# Fitting a helical minibinder to a FecR domain protein

A surface that mixes carboxylates with oily side chains poses a chemical problem. Burying nonpolar groups releases ordered water, but burying a charge is costly unless a partner replaces that water. The target, a FecR protein domain-containing protein from Oceanispirochaeta, presented such a mixture on its strands and loops, alongside a hydrophobic stretch near its amino terminus.

Target sequence: MKWYPRLLLIVLFISSPLNISAENLLEYLEGDVVILRDNDRLEGDFGMELEQGDIVLTQNDSLAILDLEGGRILKMKENSSLKLENLSHNTRLELKKGGVFSRVDHIVNGRFEIRTESVVAGVRGTEFFVAFGKTENEASDIWLCVNDGTVEVAIAGSKDSVLVNEGEGINILGGKELTPPEAYEWTKDLNWNTDPEAGNVRDELDLLDAYSDSRNRNFF

The starting design, a 91-residue minibinder, met this surface with two helices.

Starting sequence: QRRRKERKERLRREEEIIRELFRRLYKKYRILYRQYRIFKREANRNGDPNEESEEILEEFEDILDEFQEESKRLRKKLREIREKMRKREEE

The predicted pose of the binder on its target:
């Protein structure tokens, strides 16, 4: 590292409020993260600015933490794909596969939504997890659970919605039917930490193993 | 089989060391980046920054670039360790 004596002195004496700016950043990563932008394939790194229309991909044994507009924090599990459809006050994201933890501060004007294929989760001031994958028979397998607050879950094009409250989860197999929210044991093993300075941010839960217990409990 | 298990364990320990170095690099980068943005906002408050402020901004940017270069180096090392572990699993 080169010697920067002037900068070292300045960094020690700078004191300001923590209101930096409304940027969209790849805040942190482990492993390999790729950003697809306008037919370009960019190698992700911390501090990289994210743009509307970007697709963020996490490879195997990887994770990404996104900070959208200073307080909408997303932690992507490995083997996940998240499209940043709209990064305005009306934030819309599409989880194309994998899993994402979301920590969304109170939103005064606007809406925060994560969509998976046919399912939309809308929030105001929540902490929740969404996973989307395919079964061996290519059927959609969508799970959501809430750690703090309440999430409204709906199927696109349907008038029906359900509220998933703190401590509850929901499974939407086949992407078609909203089930009643329940308290699932697998949700207790999730690592909700999104702050690398506060501790380990890796979530080790194997979603296939966690879900199999819940899906089989109504069969003898 | 014992020697294979010991080499695999050594690679896992090396991986964890590099991951910890990466997390420490990120923590320092985040602090510096935050100070850079604060300073940049202040320097641009009334239009173009003066020459002294421009020099300080360039120093911030040089150091941030060094952090990015080290980040790339550490991530390359992690990819190499993962490839070595993959080859040993195939043996």

Every structure here was modeled, so each effect on binding is a prediction rather than a measurement. Each round applied its swaps to the current lead, the best design so far, and was judged against it. All swaps were in the binder.

## Round 1: Y26F and Y33F

Together, Y26F and Y33F were computed to be neutral, so the starting design remained the current lead. Removing these helix 1 hydroxyls cost the hydrogen bonds to target Glu27 and Glu23, respectively. Ring 26 still lay against target Glu27, Tyr28, Phe46 and Pro196, while ring 33 kept target Leu25 and added Gly47. The rings may have mattered more than their hydroxyls, although the pose also shifted.

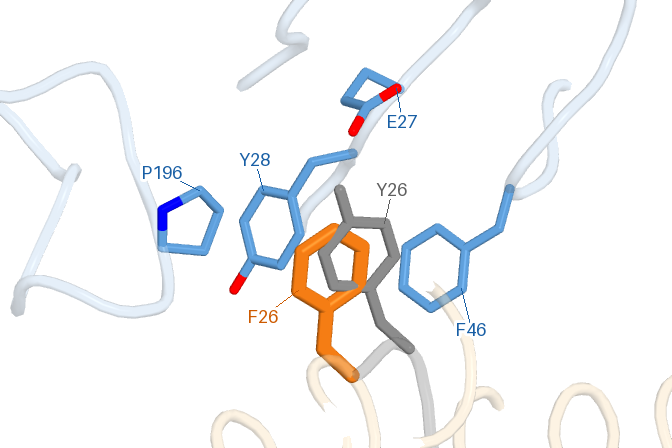
Y26F is shown with the old side chain in gray, the new one in orange, and target Glu27, Tyr28, Phe46 and Pro196 in blue. Only one of the repeated predictions is pictured each time, with dashes for its possible hydrogen bonds; some don't hold up in repeat predictions, and the text doesn't count them.

## Round 2: R19K and K27Q

The helix 1 swaps R19K and K27Q were computed to be unfavorable and were dropped. Binder Arg19 had formed a salt bridge with target Asp61; lysine lost it but stayed near the like charge of target Arg202. Binder Gln27 still touched target Glu197, now without a positive charge. Both swaps plausibly weakened electrostatic attraction.

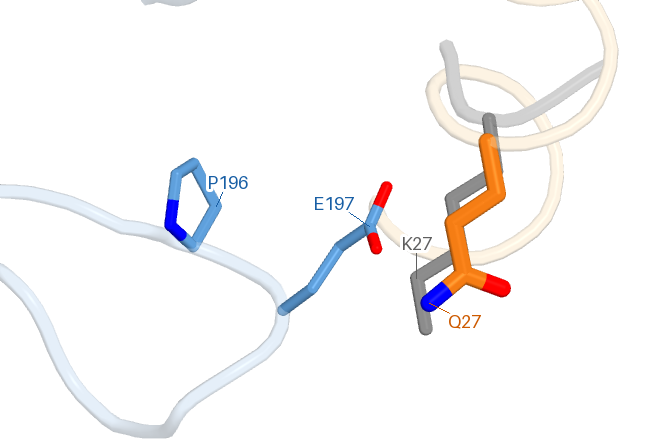
K27Q is shown with target Pro196 and Glu197.

## Round 3: F22Q, R23A and R79K

Combining F22Q, R23A and R79K was computed to be strongly unfavorable. In the current lead, Phe22 on helix 1 rested against target Tyr28, Leu29 and Phe46, and binder Arg23 paired with target Glu30. On helix 2, Arg79 bridged target Asp32 and Glu43. The variant could not be placed reliably, so its contacts were unknown. Putting a polar amide on a hydrophobic patch was one possible cause.

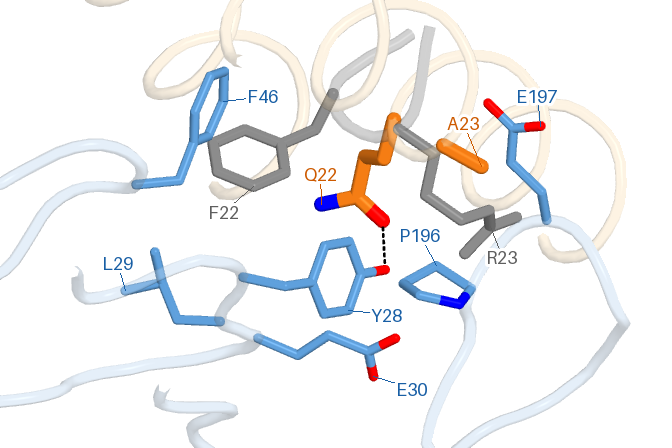
F22Q and R23A are shown with target Tyr28, Leu29, Glu30 and Phe46.

## Round 4: F22L and R41K

F22L with R41K was computed to be unfavorable, and neither was kept. Leucine at binder position 22 still reached target Tyr28 and Phe46 but lost Leu29, suggesting that a smaller hydrophobe covered the patch less fully. Farther along helix 1, Arg41 had donated a hydrogen bond to the backbone of target Asn19, whereas lysine found no lasting partner.

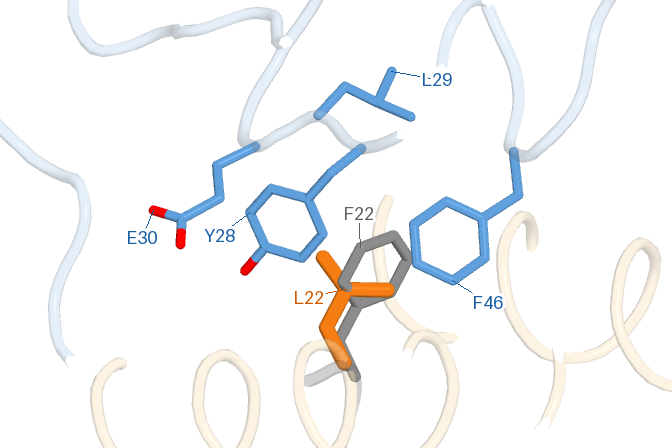
F22L is shown with target Tyr28, Leu29, Glu30 and Phe46.

## Round 5: E66Q and R75N

On helix 2, E66Q and R75N gave a change computed to be unfavorable. Binder Glu66 had hydrogen-bonded to target Tyr4, and glutamine let go. Binder Arg75 had lain against target Leu29 while bridging Glu43 and Asp45. The short, neutral asparagine instead touched target Glu30 and bonded to the Gly31 backbone, probably a poor exchange for charge pairing. The current lead stood.

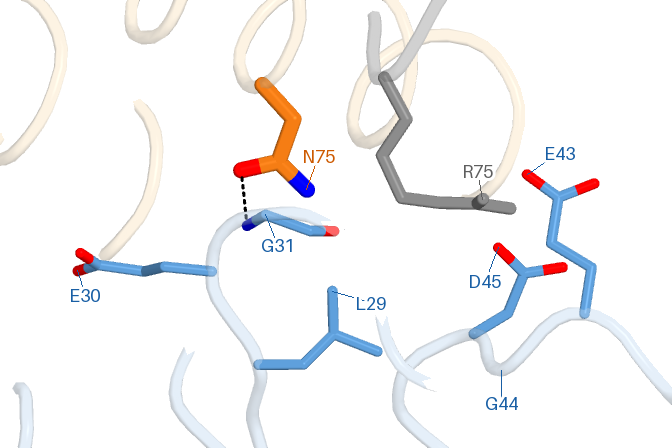
R75N is shown with target Leu29, Glu30, Gly31, Glu43 and Asp45.

## Round 6: R30N and Q68R

The pair R30N and Q68R was computed to be strongly unfavorable. Arg30 on helix 1 had formed a salt bridge with target Glu27, and Gln68 on helix 2 had bonded to the backbone of target Phe46. Asparagine lacked arginine's charge and reach, but with no dependable model of the complex, this round alone could not separate the swaps.

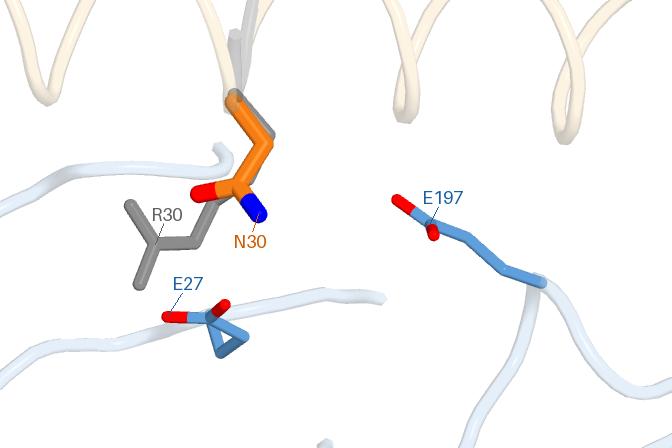
R30N is shown with target Glu27 and Glu197.

## Round 7: K8I, Y29F and Y33F

K8I, Y29F and Y33F were together computed to be favorable, and all three entered the current lead. Binder position 8 made no stable target contact with either side chain. Binder Phe29 covered target Phe46 and Gly47 as tyrosine had, while Phe33 gave up the bond to target Glu23, kept Leu25 and gained Gly47. Binder Ile38 also picked up target Pro17. Less polar rings may have been easier to bury, though no swap was isolated.

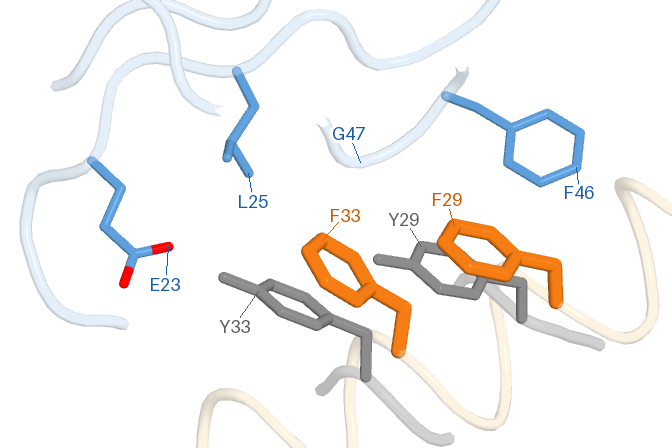
Y29F and Y33F are shown with target Glu23, Leu25, Phe46 and Gly47.

## Round 8: I38A and S71A

Introducing I38A and S71A was computed to be strongly unfavorable, so both were discarded. Ile38 on helix 1 had nestled against target Pro17 and Ile20, beyond alanine's reach. On helix 2, Ala71 still touched target Phe46 but lacked serine's hydroxyl for bonding to Asp45. Binder Leu25 also left target Phe46. Lost nonpolar burial and a lost hydrogen bond could both have contributed.

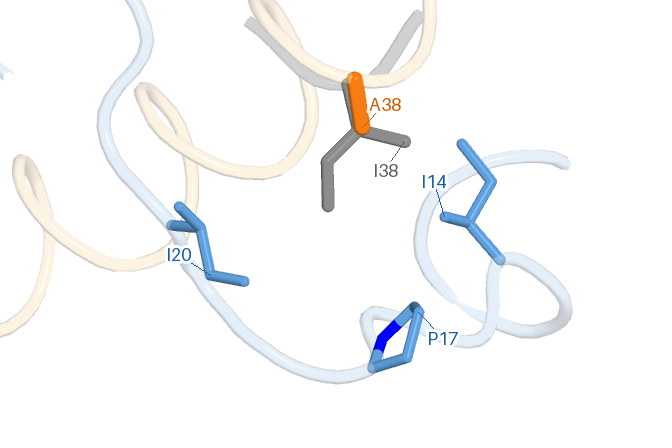
I38A is shown with target Ile14, Pro17 and Ile20.

## Round 9: F22K and R37Y

For F22K with R37Y, the effect was computed to be strongly unfavorable. The first swap put a charge where the binder's ring had covered target Tyr28, Leu29 and Phe46. The second removed the helix 1 charge that had paired with target Glu23. No trustworthy binding arrangement emerged, so these chemical mismatches remained only likely explanations.

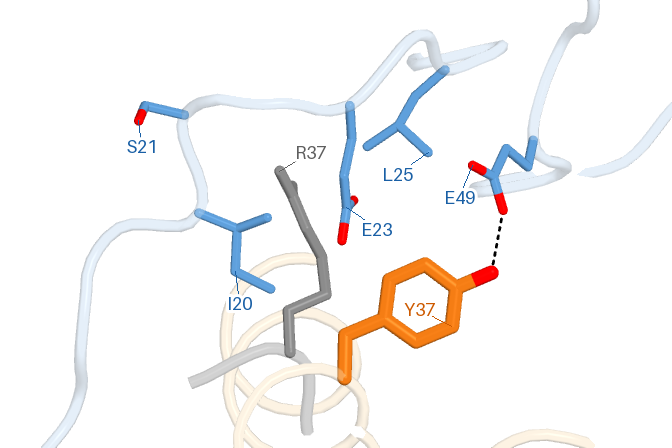
R37Y is shown with target Ile20, Ser21, Glu23, Leu25 and Glu49.

## Round 10: F29V and R75W

F29V and R75W were computed to be strongly unfavorable as a pair. Binder Val29 kept target Phe46 but lost Gly47. Binder Trp75 abandoned the salt bridges to target Glu43 and Asp45 and lay against Glu30, Gly31, Asp61 and Arg202. Binder Phe22, Leu25 and Tyr26 all lost target Phe46, and although Phe33 gained it, the hydrophobic center appeared disrupted.

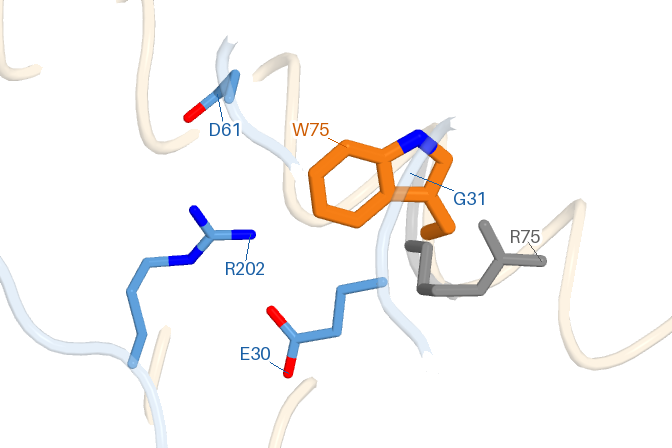
R75W is shown with target Glu30, Gly31, Asp61 and Arg202, with the old binder laid onto the new pose.

## Round 11: F29K and R37A

Making F29K and R37A was computed to be strongly unfavorable and left the current lead in place. Lysine replaced the binder ring over target Phe46 and Gly47, and alanine could not supply the salt bridge to target Glu23. The binder's position was too uncertain to read new contacts, but the cost of burying a charge may have compounded the loss of an ion pair.

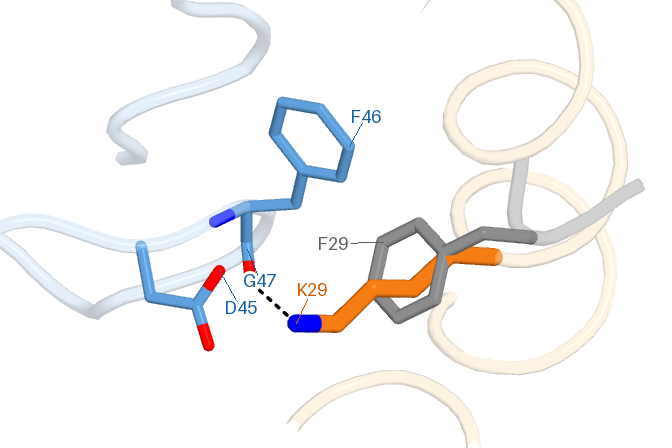
F29K is shown with target Asp45, Phe46 and Gly47.

## Round 12: R30H and F33V

R30H plus F33V was computed to be unfavorable and was not retained. Binder Arg30 had by now paired with target Glu27, Asp195 and Glu197; the shorter, mostly neutral histidine held only Glu197, through a hydrogen bond and packing. Binder Val33 kept target Gly47 but lost Leu25, and binder Tyr26 slipped off target Phe46. Thinner hydrophobic coverage was a plausible cause, despite new salt bridges from binder Arg34.

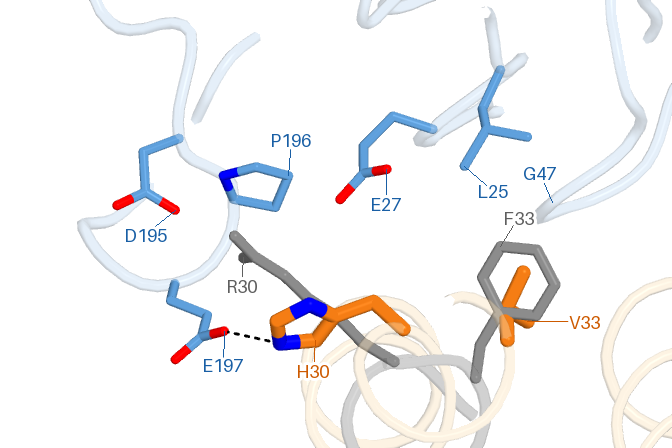
R30H and F33V are shown with target Leu25, Glu27, Gly47, Asp195 and Glu197.

## Round 13: F22Y and R41W

The combination of F22Y and R41W was computed to be favorable and became the current lead. Binder Tyr22 kept its ring against target Tyr28 and Phe46 and added a hydrogen bond to the Leu29 backbone. Binder Trp41 lost arginine's bond to target Asn19 and formed no persistent replacement. Elsewhere, binder Arg82 gained a salt bridge to target Asp61. A ring that also satisfied a backbone group offered a likely explanation, though an indirect effect of tryptophan remained possible.

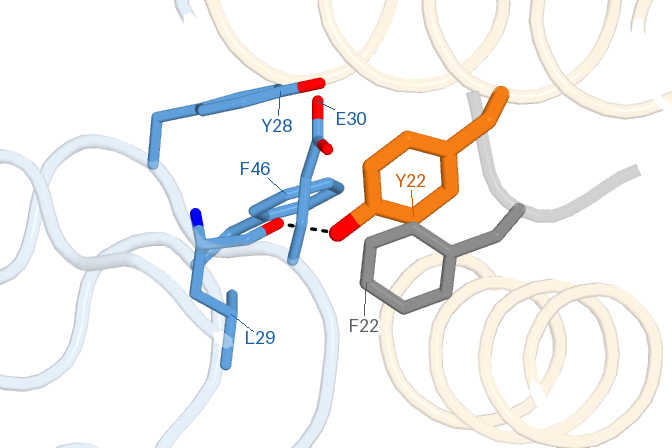
F22Y is shown with target Tyr28, Leu29, Glu30 and Phe46.

## Round 14: R37F and R79K

Swapping in R37F and R79K was computed to be unfavorable, and both were set aside. Binder Phe37 touched target Ile20 and Glu23 but could not form arginine's salt bridge with the latter. Binder Lys79 preserved the bridge to target Asp32. Together with the tyrosine and alanine variants, this suggested that position 37 needed its charge, although it was never changed alone.

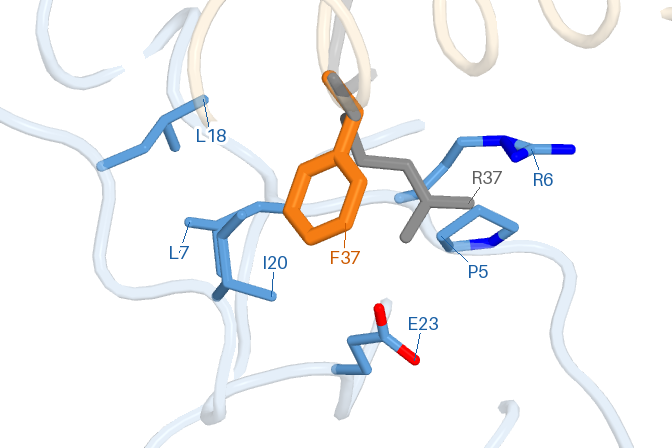
R37F is shown with target Leu18, Ile20 and Glu23, with the old binder laid onto the new pose.

## Round 15: F29L and R82K

With F29L and R82K, the change was computed to be unfavorable, so the current lead held. Binder Leu29, like valine earlier, reached target Phe46 but not Gly47, where a flat ring could presumably lie close to the backbone. Arg82 on helix 2 had paired with target Asp61 while sitting near Arg202; lysine only grazed Asp61. The hydrogen bond from binder Ser71 to target Asp45 also disappeared.

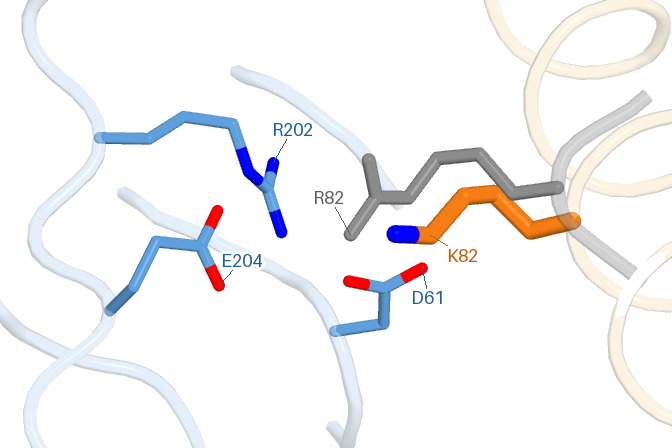
R82K is shown with target Asp61, Arg202 and Glu204.

## Round 16: Q68R and R82K

Q68R alongside R82K was computed to be favorable, and both joined the current lead. Like glutamine, binder Arg68 lay against target Asp45 and bonded to the Phe46 backbone, but it brought positive charge to an acidic neighborhood. Binder Lys82 this time paired with target Asp61 and avoided a close approach to Arg202. Better electrostatics may have explained the gain. Both swaps had appeared in unfavorable pairs, which cast suspicion on their earlier partners, R30N and F29L, although the backgrounds differed.

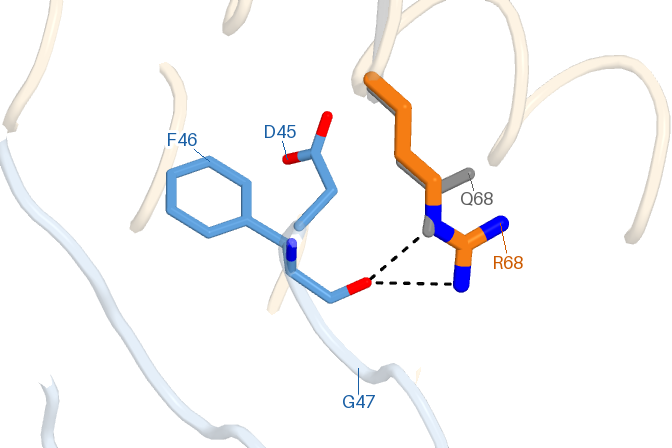
Q68R is shown with target Asp45, Phe46 and Gly47.

## Round 17: R30H and F60Y

R30H with F60Y was computed to be neutral, and neither was adopted. Binder His30 traded the salt bridges to target Asp195 and Glu197 for a hydrogen bond to Glu27. On helix 2, Tyr60 lost phenylalanine's contact with target Leu7. The contacts did not explain why these losses were tolerated, but the result hinted that F33V had been the costlier swap in round 12.

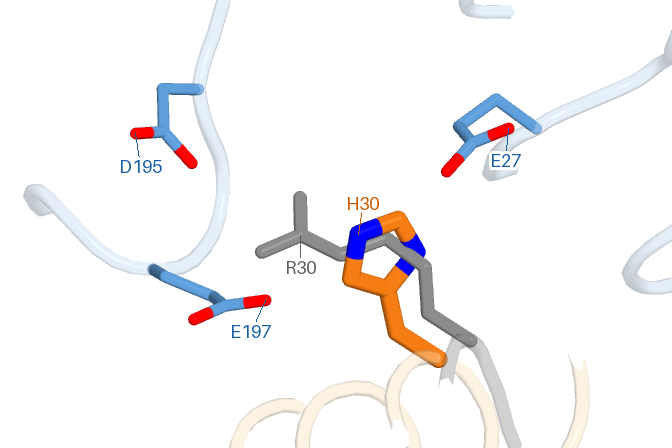
R30H is shown with target Glu27, Asp195 and Glu197.

## The resulting design

The best design came from round 16 and carried K8I, F22Y, Y29F, Y33F, R41W, Q68R and R82K. Relative to the start, it was computed to be far more favorable, with a confidently modeled interface.

Final sequence: QRRRKERIERLRREEEIIRELYRRLYKKFRILFRQYRIFKWEANRNGDPNEESEEILEEFEDILDEFREESKRLRKKLREIKEKMRKREEE

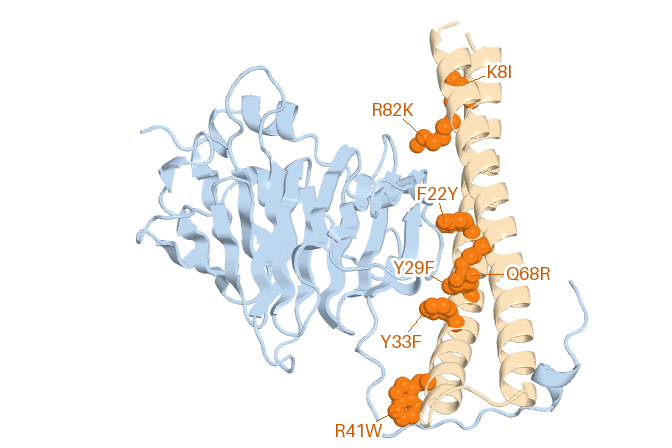
The whole final complex is shown with the target in pale blue, the binder in pale orange and side chains that differ from the start as orange spheres.

## What this target wants from a binder

The predictions favored aromatic rings at binder positions 22, 26, 29 and 33, covering target Leu25, Tyr28, Phe46 and Gly47. The best design used tyrosine at 22 and 26, where hydroxyls found partners, and phenylalanine at 29 and 33. Binder Ile38, Phe39, Ile56 and Ile63 extended the hydrophobic contact along the target's amino-terminal stretch.

Around this center, the models favored positive side chains facing carboxylates: binder Arg37 with target Glu23, Arg68 and Arg75 near Asp45, Arg79 with Asp32, and Lys82 with Asp61. Binder Arg30 served target Asp195 and Glu197, though histidine could be tolerated there. Hydrogen bonds from binder Ser71 to target Asp45 and from binder Glu66 to target Tyr4 also appeared worth keeping.

Because swaps always came in groups, each preference remained an inference. The predictions argued against replacing the central rings with smaller or charged side chains, trimming binder Ile38, and removing the charge at binder position 37 or 75.